Ranking variants of a minibinder against a DUF1858 protein

The target is a bacterial DUF1858 domain-containing protein.

Target sequence: MAESYVTGETLVGEIVSQYPEAIEVLLSIGMHCLGCPASRAESLADACAVHGMPVDRVIDAINAKIAEAR

Starting minibinder sequence: SPGEEEVIRILKAIIDLIERMIERPEEFIDLEGLYRIVRMAVQWLIEYMRRHGMNSRELRRLMRRIHELLRELRRVVRREAG

In silico complex, binder last:
């Protein structure tokens, strides 16, 4: 049974702050500016759209990384 | 805005990632692309720390480690490119 830690509505800033395990995934989709105000205020769905990534795959990858660490 | 504690967490996550890229480069589909993204993220953090006057002993230690790892990762990326 998989835990759902983040969704498409979760802000990038919340992810970086609460789930450092997910930083690898955010970098993998092309997000290098993890601390800038514009990026931190984006929803995960919007960030995925900007980087041309399917949000559902990115959500699954992030939740899997978090689950592995917990 | 991220404080020092959050910057430390990001730097540690980057270190862990670079270590995996060096040890198991075959696990990464686009190793060279990710290497370039990681370098940009490190540059952004260097500038962020300068702008905010962040220069603690822990931050300096983490940055020394990152620079060492990036030199090694560059060699790995070049080797994997053929």
């Amino acid at each position: 049974m998989a835990e759902s830690y983040v969704t498409g509505e979760t802000l990038v800033g919340e992810i970086v702050s609460q789930y450092p395990e997910a930083i690898e995934v955010l970098l993998s989709i092309g997000m290098h500016c993890l601390g800038c105000p514009a990026s931190r205020a984006e929803s995960l769905a919007d960030a995925c759209a900007v980087h041309g990534m399917p949000v559902d795959r990115v959500i699954d990858a992030i939740n899997a990384k978090i689950a592995e660490a917990r | 805005s991220p404080g020092e504690e959050e910057v430390i967490r990001i730097l540690k996550a980057i270190i862990d990632l670079i270590e995996r890229m060096i040890e198991r480069p075959e696990e990464f589909i686009d190793l060279e692309g990710l290497y370039r993204i990681v370098r940009m993220a490190v540059q952004w953090l260097i500038e962020y720390m300068r702008r905010h006057g962040m220069n603690s002993r822990e931050l300096r230690r983490l940055m020394r480690r990152i620079h060492e790892l990036l030199r090694e990762l560059r060699r790995v990326v070049r080797r994997e490119a053929g």

All structures and binding effects described here are computed predictions, and none has been measured.

The first mutant carries I14L, in the binder's first helix, where isoleucine only grazes target L27. Predicted binding is greatly reduced, and the starting design remains the parent, the design on which the next mutant is built. The mutant cannot be placed reliably on the target, an effect that so slight a contact does not explain.

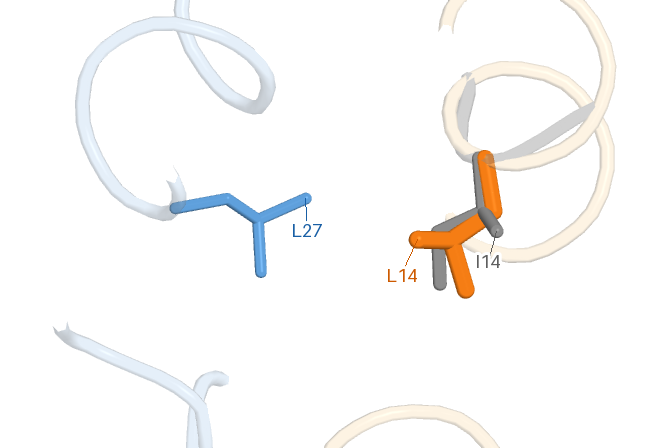
I14L near target L27, overlaid on the parent's pose, with the old side chain gray, the new one orange and the target residue blue. These views use one predicted model apiece and draw its polar contacts as dashes; the text counts only contacts that most of the models share.

P2M changes the loop at the binder's N terminus, where proline rests against target G35 and R40. This mutant ranks far higher and becomes the parent. Methionine keeps both partners, while binder E6 now packs against target S17, and binder R9 reaches target P20 and hydrogen-bonds to the S17 backbone. A long, flexible, nonpolar side chain probably fits better over the glycine and along the arginine's hydrocarbon stem.

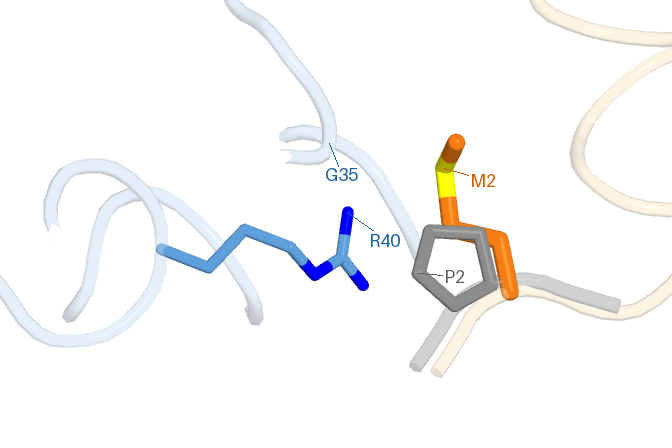
P2M beside target G35 and R40.

M2N+A41G replaces that methionine along with an alanine in the second helix that touches target H32. The pair comes out far behind in the prediction, with no dependable bound arrangement. Asparagine offers less nonpolar surface, and glycine both removes a methyl group and tends to loosen helices, so either could be responsible.

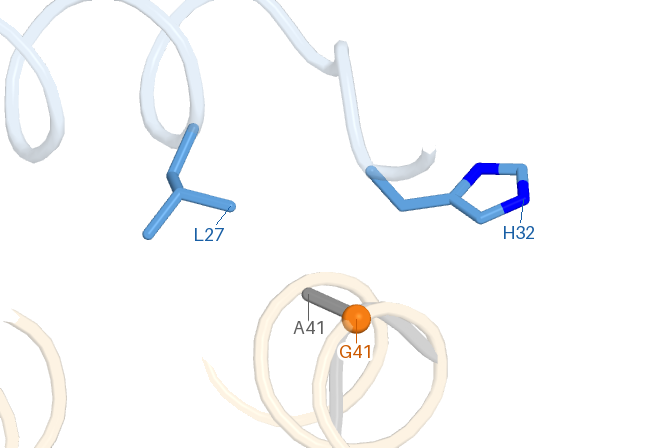
A41G near target L27 and H32, overlaid on the parent's pose.

M2Y puts an aromatic ring where methionine lies against target G35 and R40. It is a much poorer predicted binder. Tyrosine keeps those contacts, adds target V16 and L34, and hydrogen-bonds to the latter's backbone. However, binder E6 loses its salt bridge to target R40, and binder W44 loses target C36. The rigid ring seems to make its contacts at the expense of others.

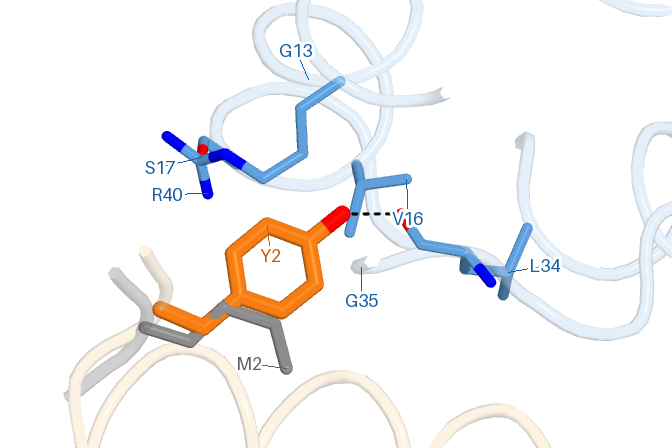
M2Y among target V16, L34, G35 and R40.

I14L is now tested on the parent containing M2, where I14 still makes only marginal contact with target L27. The mutant ranks lower. Leucine meets L27 just as lightly, while binder R9 lets go of target S17 and P20. The change in branching may act indirectly, by shifting how the first helix sits.

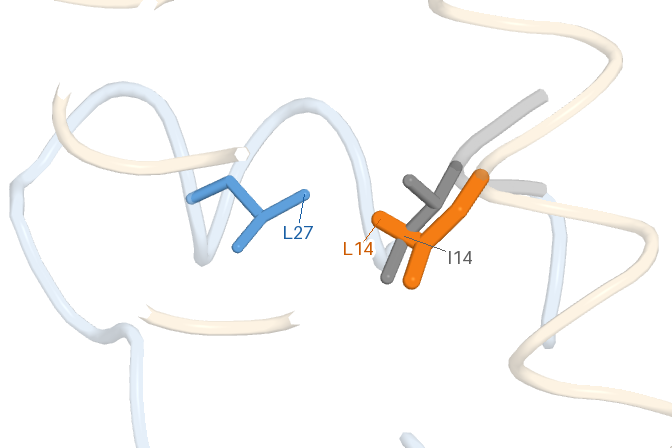
I14L next to target L27.

R9L removes the first-helix arginine that hydrogen-bonds to the backbone of target S17 and leans on P20. Predicted binding is reduced. Leucine finds no lasting partner on the target, probably because it is shorter and its side chain cannot donate a hydrogen bond.

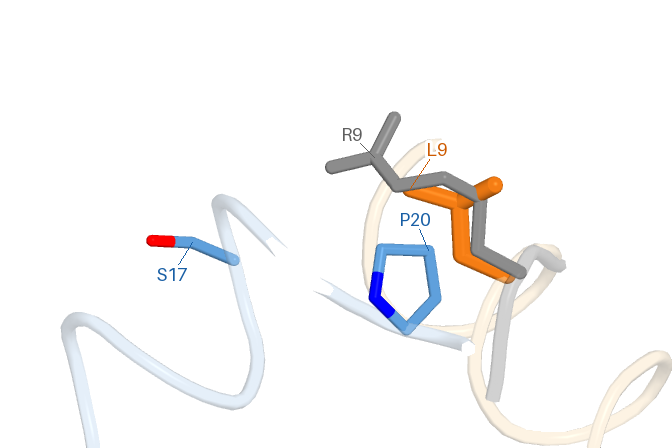
R9L with target S17 and P20.

M2N+I37Y alters both the methionine on target G35 and R40 and a second-helix isoleucine that sits against target L27, G30 and H32. This mutant ranks far lower, and its position on the target is uncertain. Tyrosine may be too bulky beside the target's loop. M2N is also a suspect, since both pairs containing it fare badly, but neither pair isolates it.

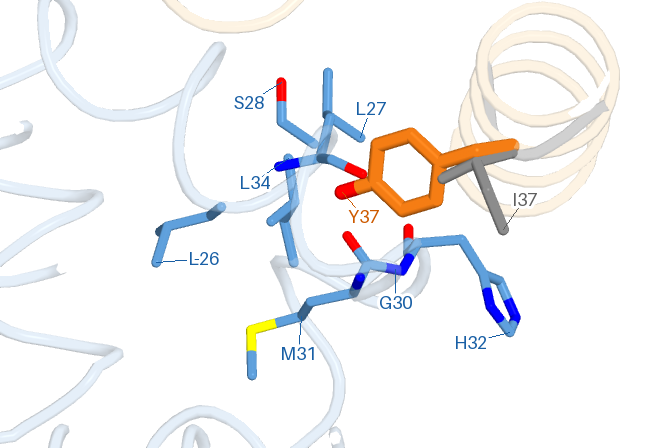
I37Y near target L27, G30 and H32, overlaid on the parent's pose.

E6D shortens a first-helix glutamate that packs against and hydrogen-bonds to target S17 while forming a salt bridge with target R40. Predicted binding is sharply reduced, and no reliable complex emerges. The charge is the same, which suggests that glutamate's extra methylene group is needed to reach both partners.

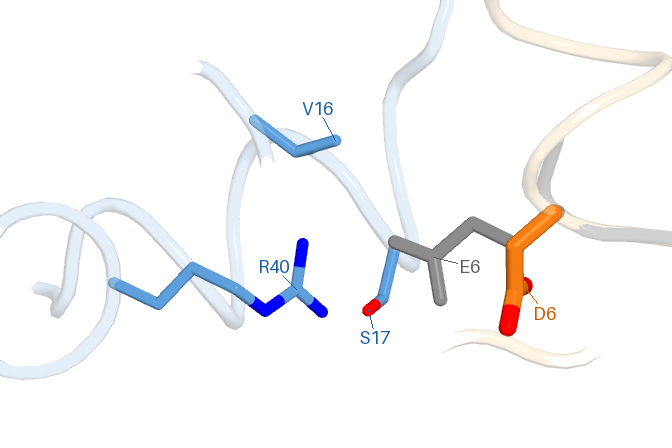
E6D near target V16, S17 and R40, overlaid on the parent's pose.

M2Q exchanges the methionine on target G35 and R40 for a polar residue of similar length. The result is a far poorer predicted binder. Glutamine makes no persistent contact, and binder E6 and R9 both lose their hold on target S17. Length alone appears insufficient here, as an amide may prefer water to this patch.

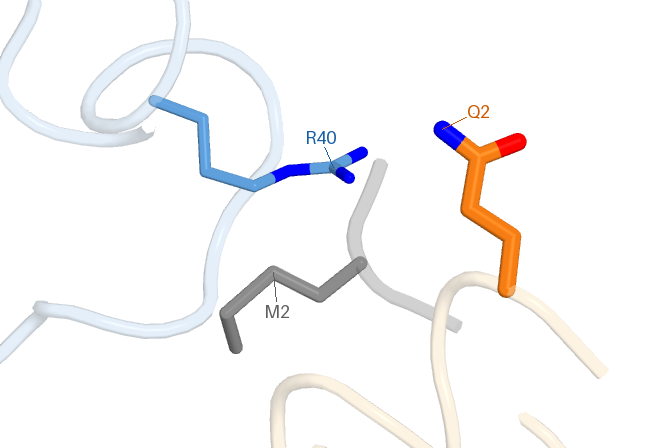
M2Q near target R40, with the parent overlaid on the mutant's pose.

I14L+I37N changes two isoleucines: I14, which skims target L27, and I37, which contacts target L27, G30 and H32. The pair comes out ahead in the prediction, and both mutations join M2 in the new parent. N37 stays against L27 and G30 and adds a hydrogen bond to the L27 backbone, while L14 only brushes target I23 and L27. Binder R9 loses target S17 and P20, and binder A13 loses I23. Because I14L alone ranks lower on the same parent, the gain points to I37N. Its small amide probably suits the backbone exposed where the target's helix ends.

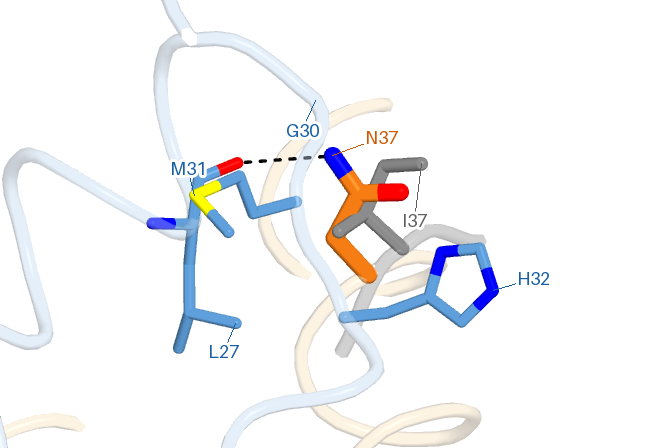
I37N with target L27, G30, M31 and H32.

I10L+L17H changes two first-helix residues, the isoleucine lying on target V16 and I23 and the leucine against target E24. Predicted binding is greatly reduced, with no well-defined placement on the target. Leucine may fit the hydrophobic patch less well, or histidine may pack poorly along the glutamate, but the two effects cannot be separated.

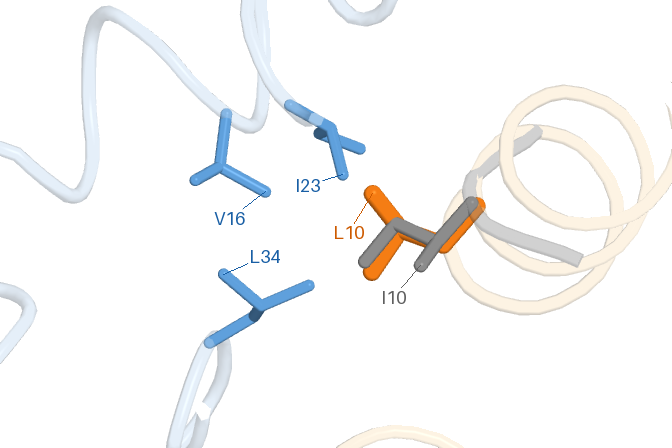
I10L near target V16, I23 and L34, overlaid on the parent's pose.

E6D is tried on the current parent, whose glutamate still links target S17 and R40. It ranks far lower. This time the complex can be modelled, and the aspartate holds no consistent contact with the target, supporting the idea that the shorter acid falls out of reach.

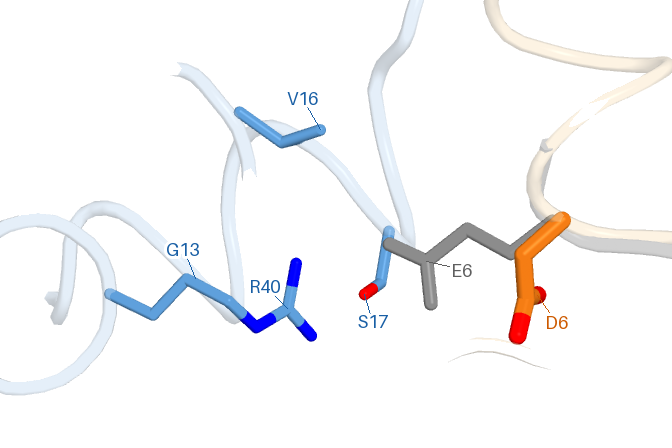
E6D with target G13, V16, S17 and R40.

E6T places a small, branched residue with a hydroxyl group where glutamate meets target S17 and R40. This mutant falls far behind in the prediction. Threonine touches S17 but forms neither the hydrogen bond nor the salt bridge, likely because it lacks both reach and charge.

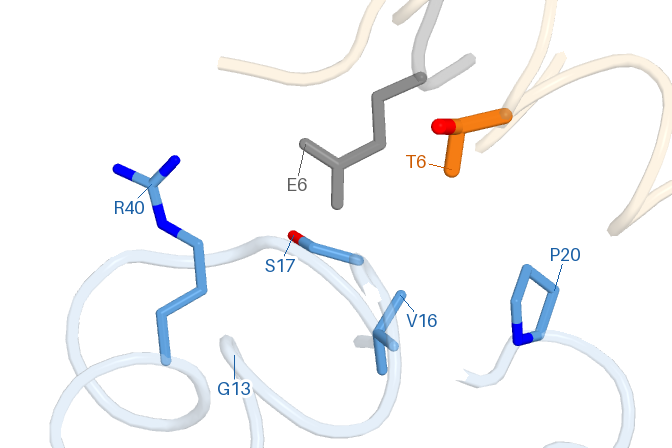
E6T among target V16, S17, P20 and R40.

E6M substitutes a long, uncharged side chain for the same partner of target S17 and R40. Predicted binding is strongly reduced. Methionine preserves the packing against S17, but both polar interactions disappear. Taken with E6D, this suggests that the position needs length and negative charge together.

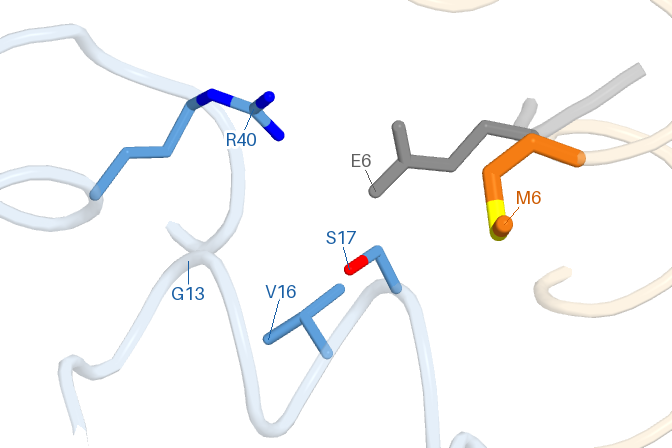
E6M beside target G13, V16, S17 and R40.

A13W enlarges a first-helix alanine that rests on target P20. It is a much poorer predicted binder. Tryptophan contacts target P20, E21 and I23 and hydrogen-bonds to the P20 backbone, so the contacts alone do not account for the drop. One possibility is that the helices lie too close to accommodate the ring without strain.

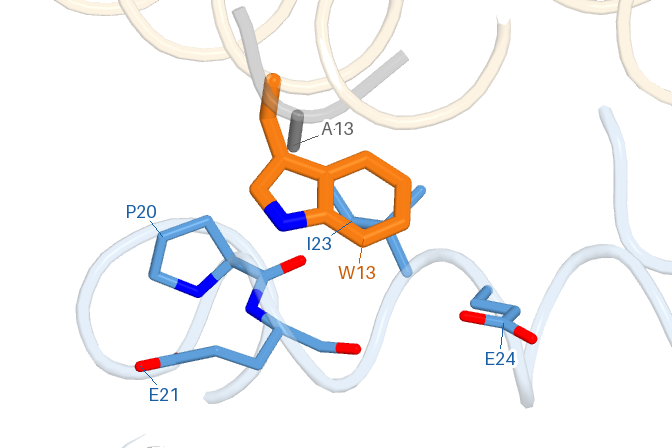
A13W with target P20, E21, I23 and E24.

E6N puts a short, neutral amide in place of the glutamate that engages target S17 and R40. The mutant ranks far below the parent. Asparagine touches S17 and hydrogen-bonds to its backbone, but the salt bridge is gone. Binder R9 regains target P20, while binder M2, A41 and W44 lose target G35, H32 and C36, respectively. The binder appears to shift, and the new hydrogen bond does not seem to compensate.

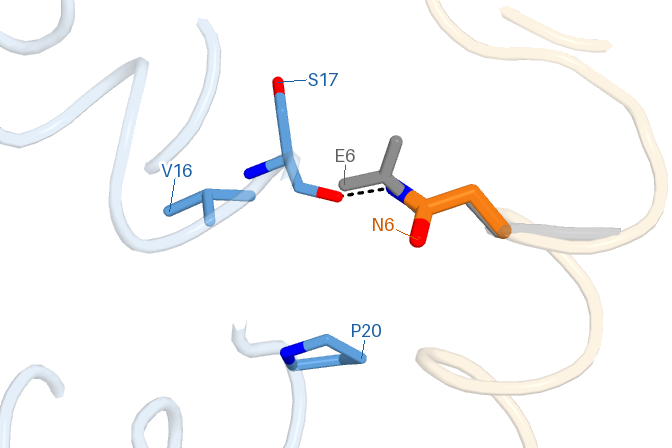
E6N near target V16, S17 and P20, with the parent overlaid on the mutant's pose.

I10K introduces a positive charge where isoleucine covers target V16 and I23. Predicted binding is reduced by a wide margin. Lysine retains both contacts and, like binder W44, picks up target L34, but its charge lies near target R40. Binder M2, A41 and W44 lose target G35, H32 and C33, respectively. Repulsion from the arginine and the cost of placing a charge on a hydrophobic patch are plausible causes.

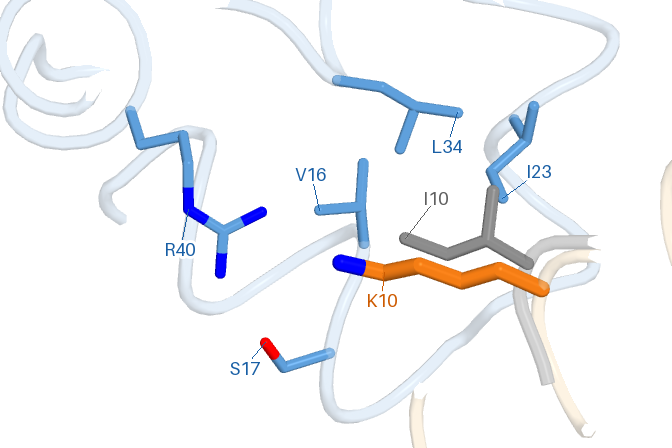
I10K among target V16, I23, L34 and R40.

M2Q is tested on the current parent, where methionine still lies against target G35 and R40. It comes out far behind in the prediction. Glutamine again fails to settle on the target, and this time no other contacts are lost, which suggests that methionine's own packing matters.

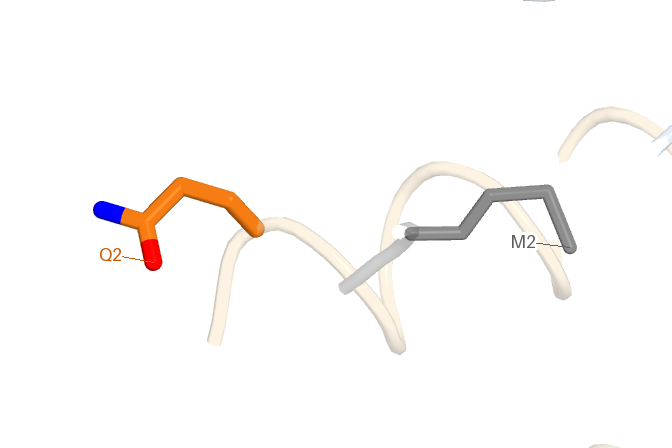
M2Q, with the parent overlaid on the mutant's pose and no target residue close enough to draw.

W44D replaces a second-helix tryptophan, spread over target C33, G35 and C36, with a small acid. Predicted binding is improved, and the mutation is kept. Aspartate stays against C33, gives up G35 and C36, and gains a hydrogen bond to target H32. A well-placed polar interaction probably suits this loop better than broad coverage by an aromatic ring.

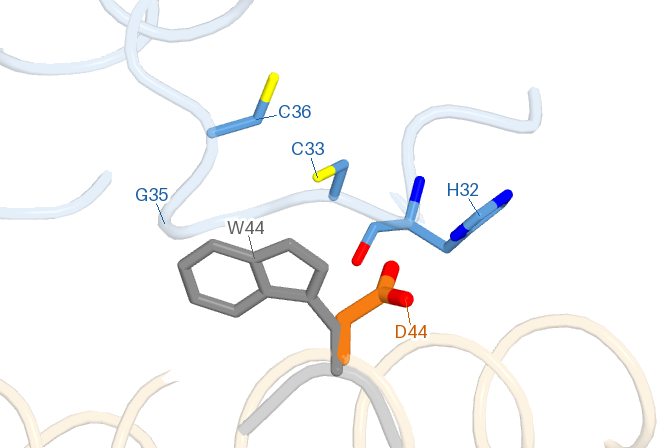
W44D with target H32, C33, G35 and C36.

The best design in the series is P2M+I14L+I37N+W44D. It ranks far higher than the starting design, and its interface is predicted with confidence.

Final minibinder sequence: SMGEEEVIRILKALIDLIERMIERPEEFIDLEGLYRNVRMAVQDLIEYMRRHGMNSRELRRLMRRIHELLRELRRVVRREAG

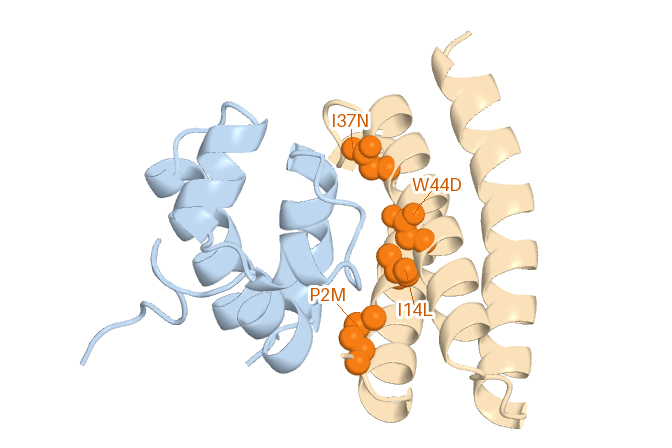
The whole final complex, with the target pale blue, the binder pale orange and the side chains that differ from the start as orange spheres.

Against this target, the predictions favor a flexible, nonpolar methionine at binder position 2, lying on target G35 and R40, over proline, tyrosine or glutamine. At position 6 they favor glutamate, which combines the reach and charge to engage target S17 and R40; every shorter or neutral replacement tried ranks far lower. Further along the first helix, the preferred design keeps hydrophobic I10 on target V16 and I23, and small A13 against target P20.

On the second helix, the predictions favor small polar side chains with specific hydrogen-bond partners: N37 for the backbone of target L27, and D44 for target H32. Around them, binder M40 and A41 pack against H32, and binder L34 meets target L27 and S28. Back on the first helix, L17 rests on target E24, and R20 forms a salt bridge with it. None of these supporting residues is tested alone, and binder L14 is carried along without evidence that it helps by itself.

The changes to avoid, by these predictions, are a polar amide or an aromatic ring at binder position 2, loss of length or charge at 6, a positive charge at 10 near target R40, and great bulk at 13. Extra contacts are an unreliable guide: M2Y and A13W touch more of the target and rank far lower, whereas W44D touches less and ranks higher.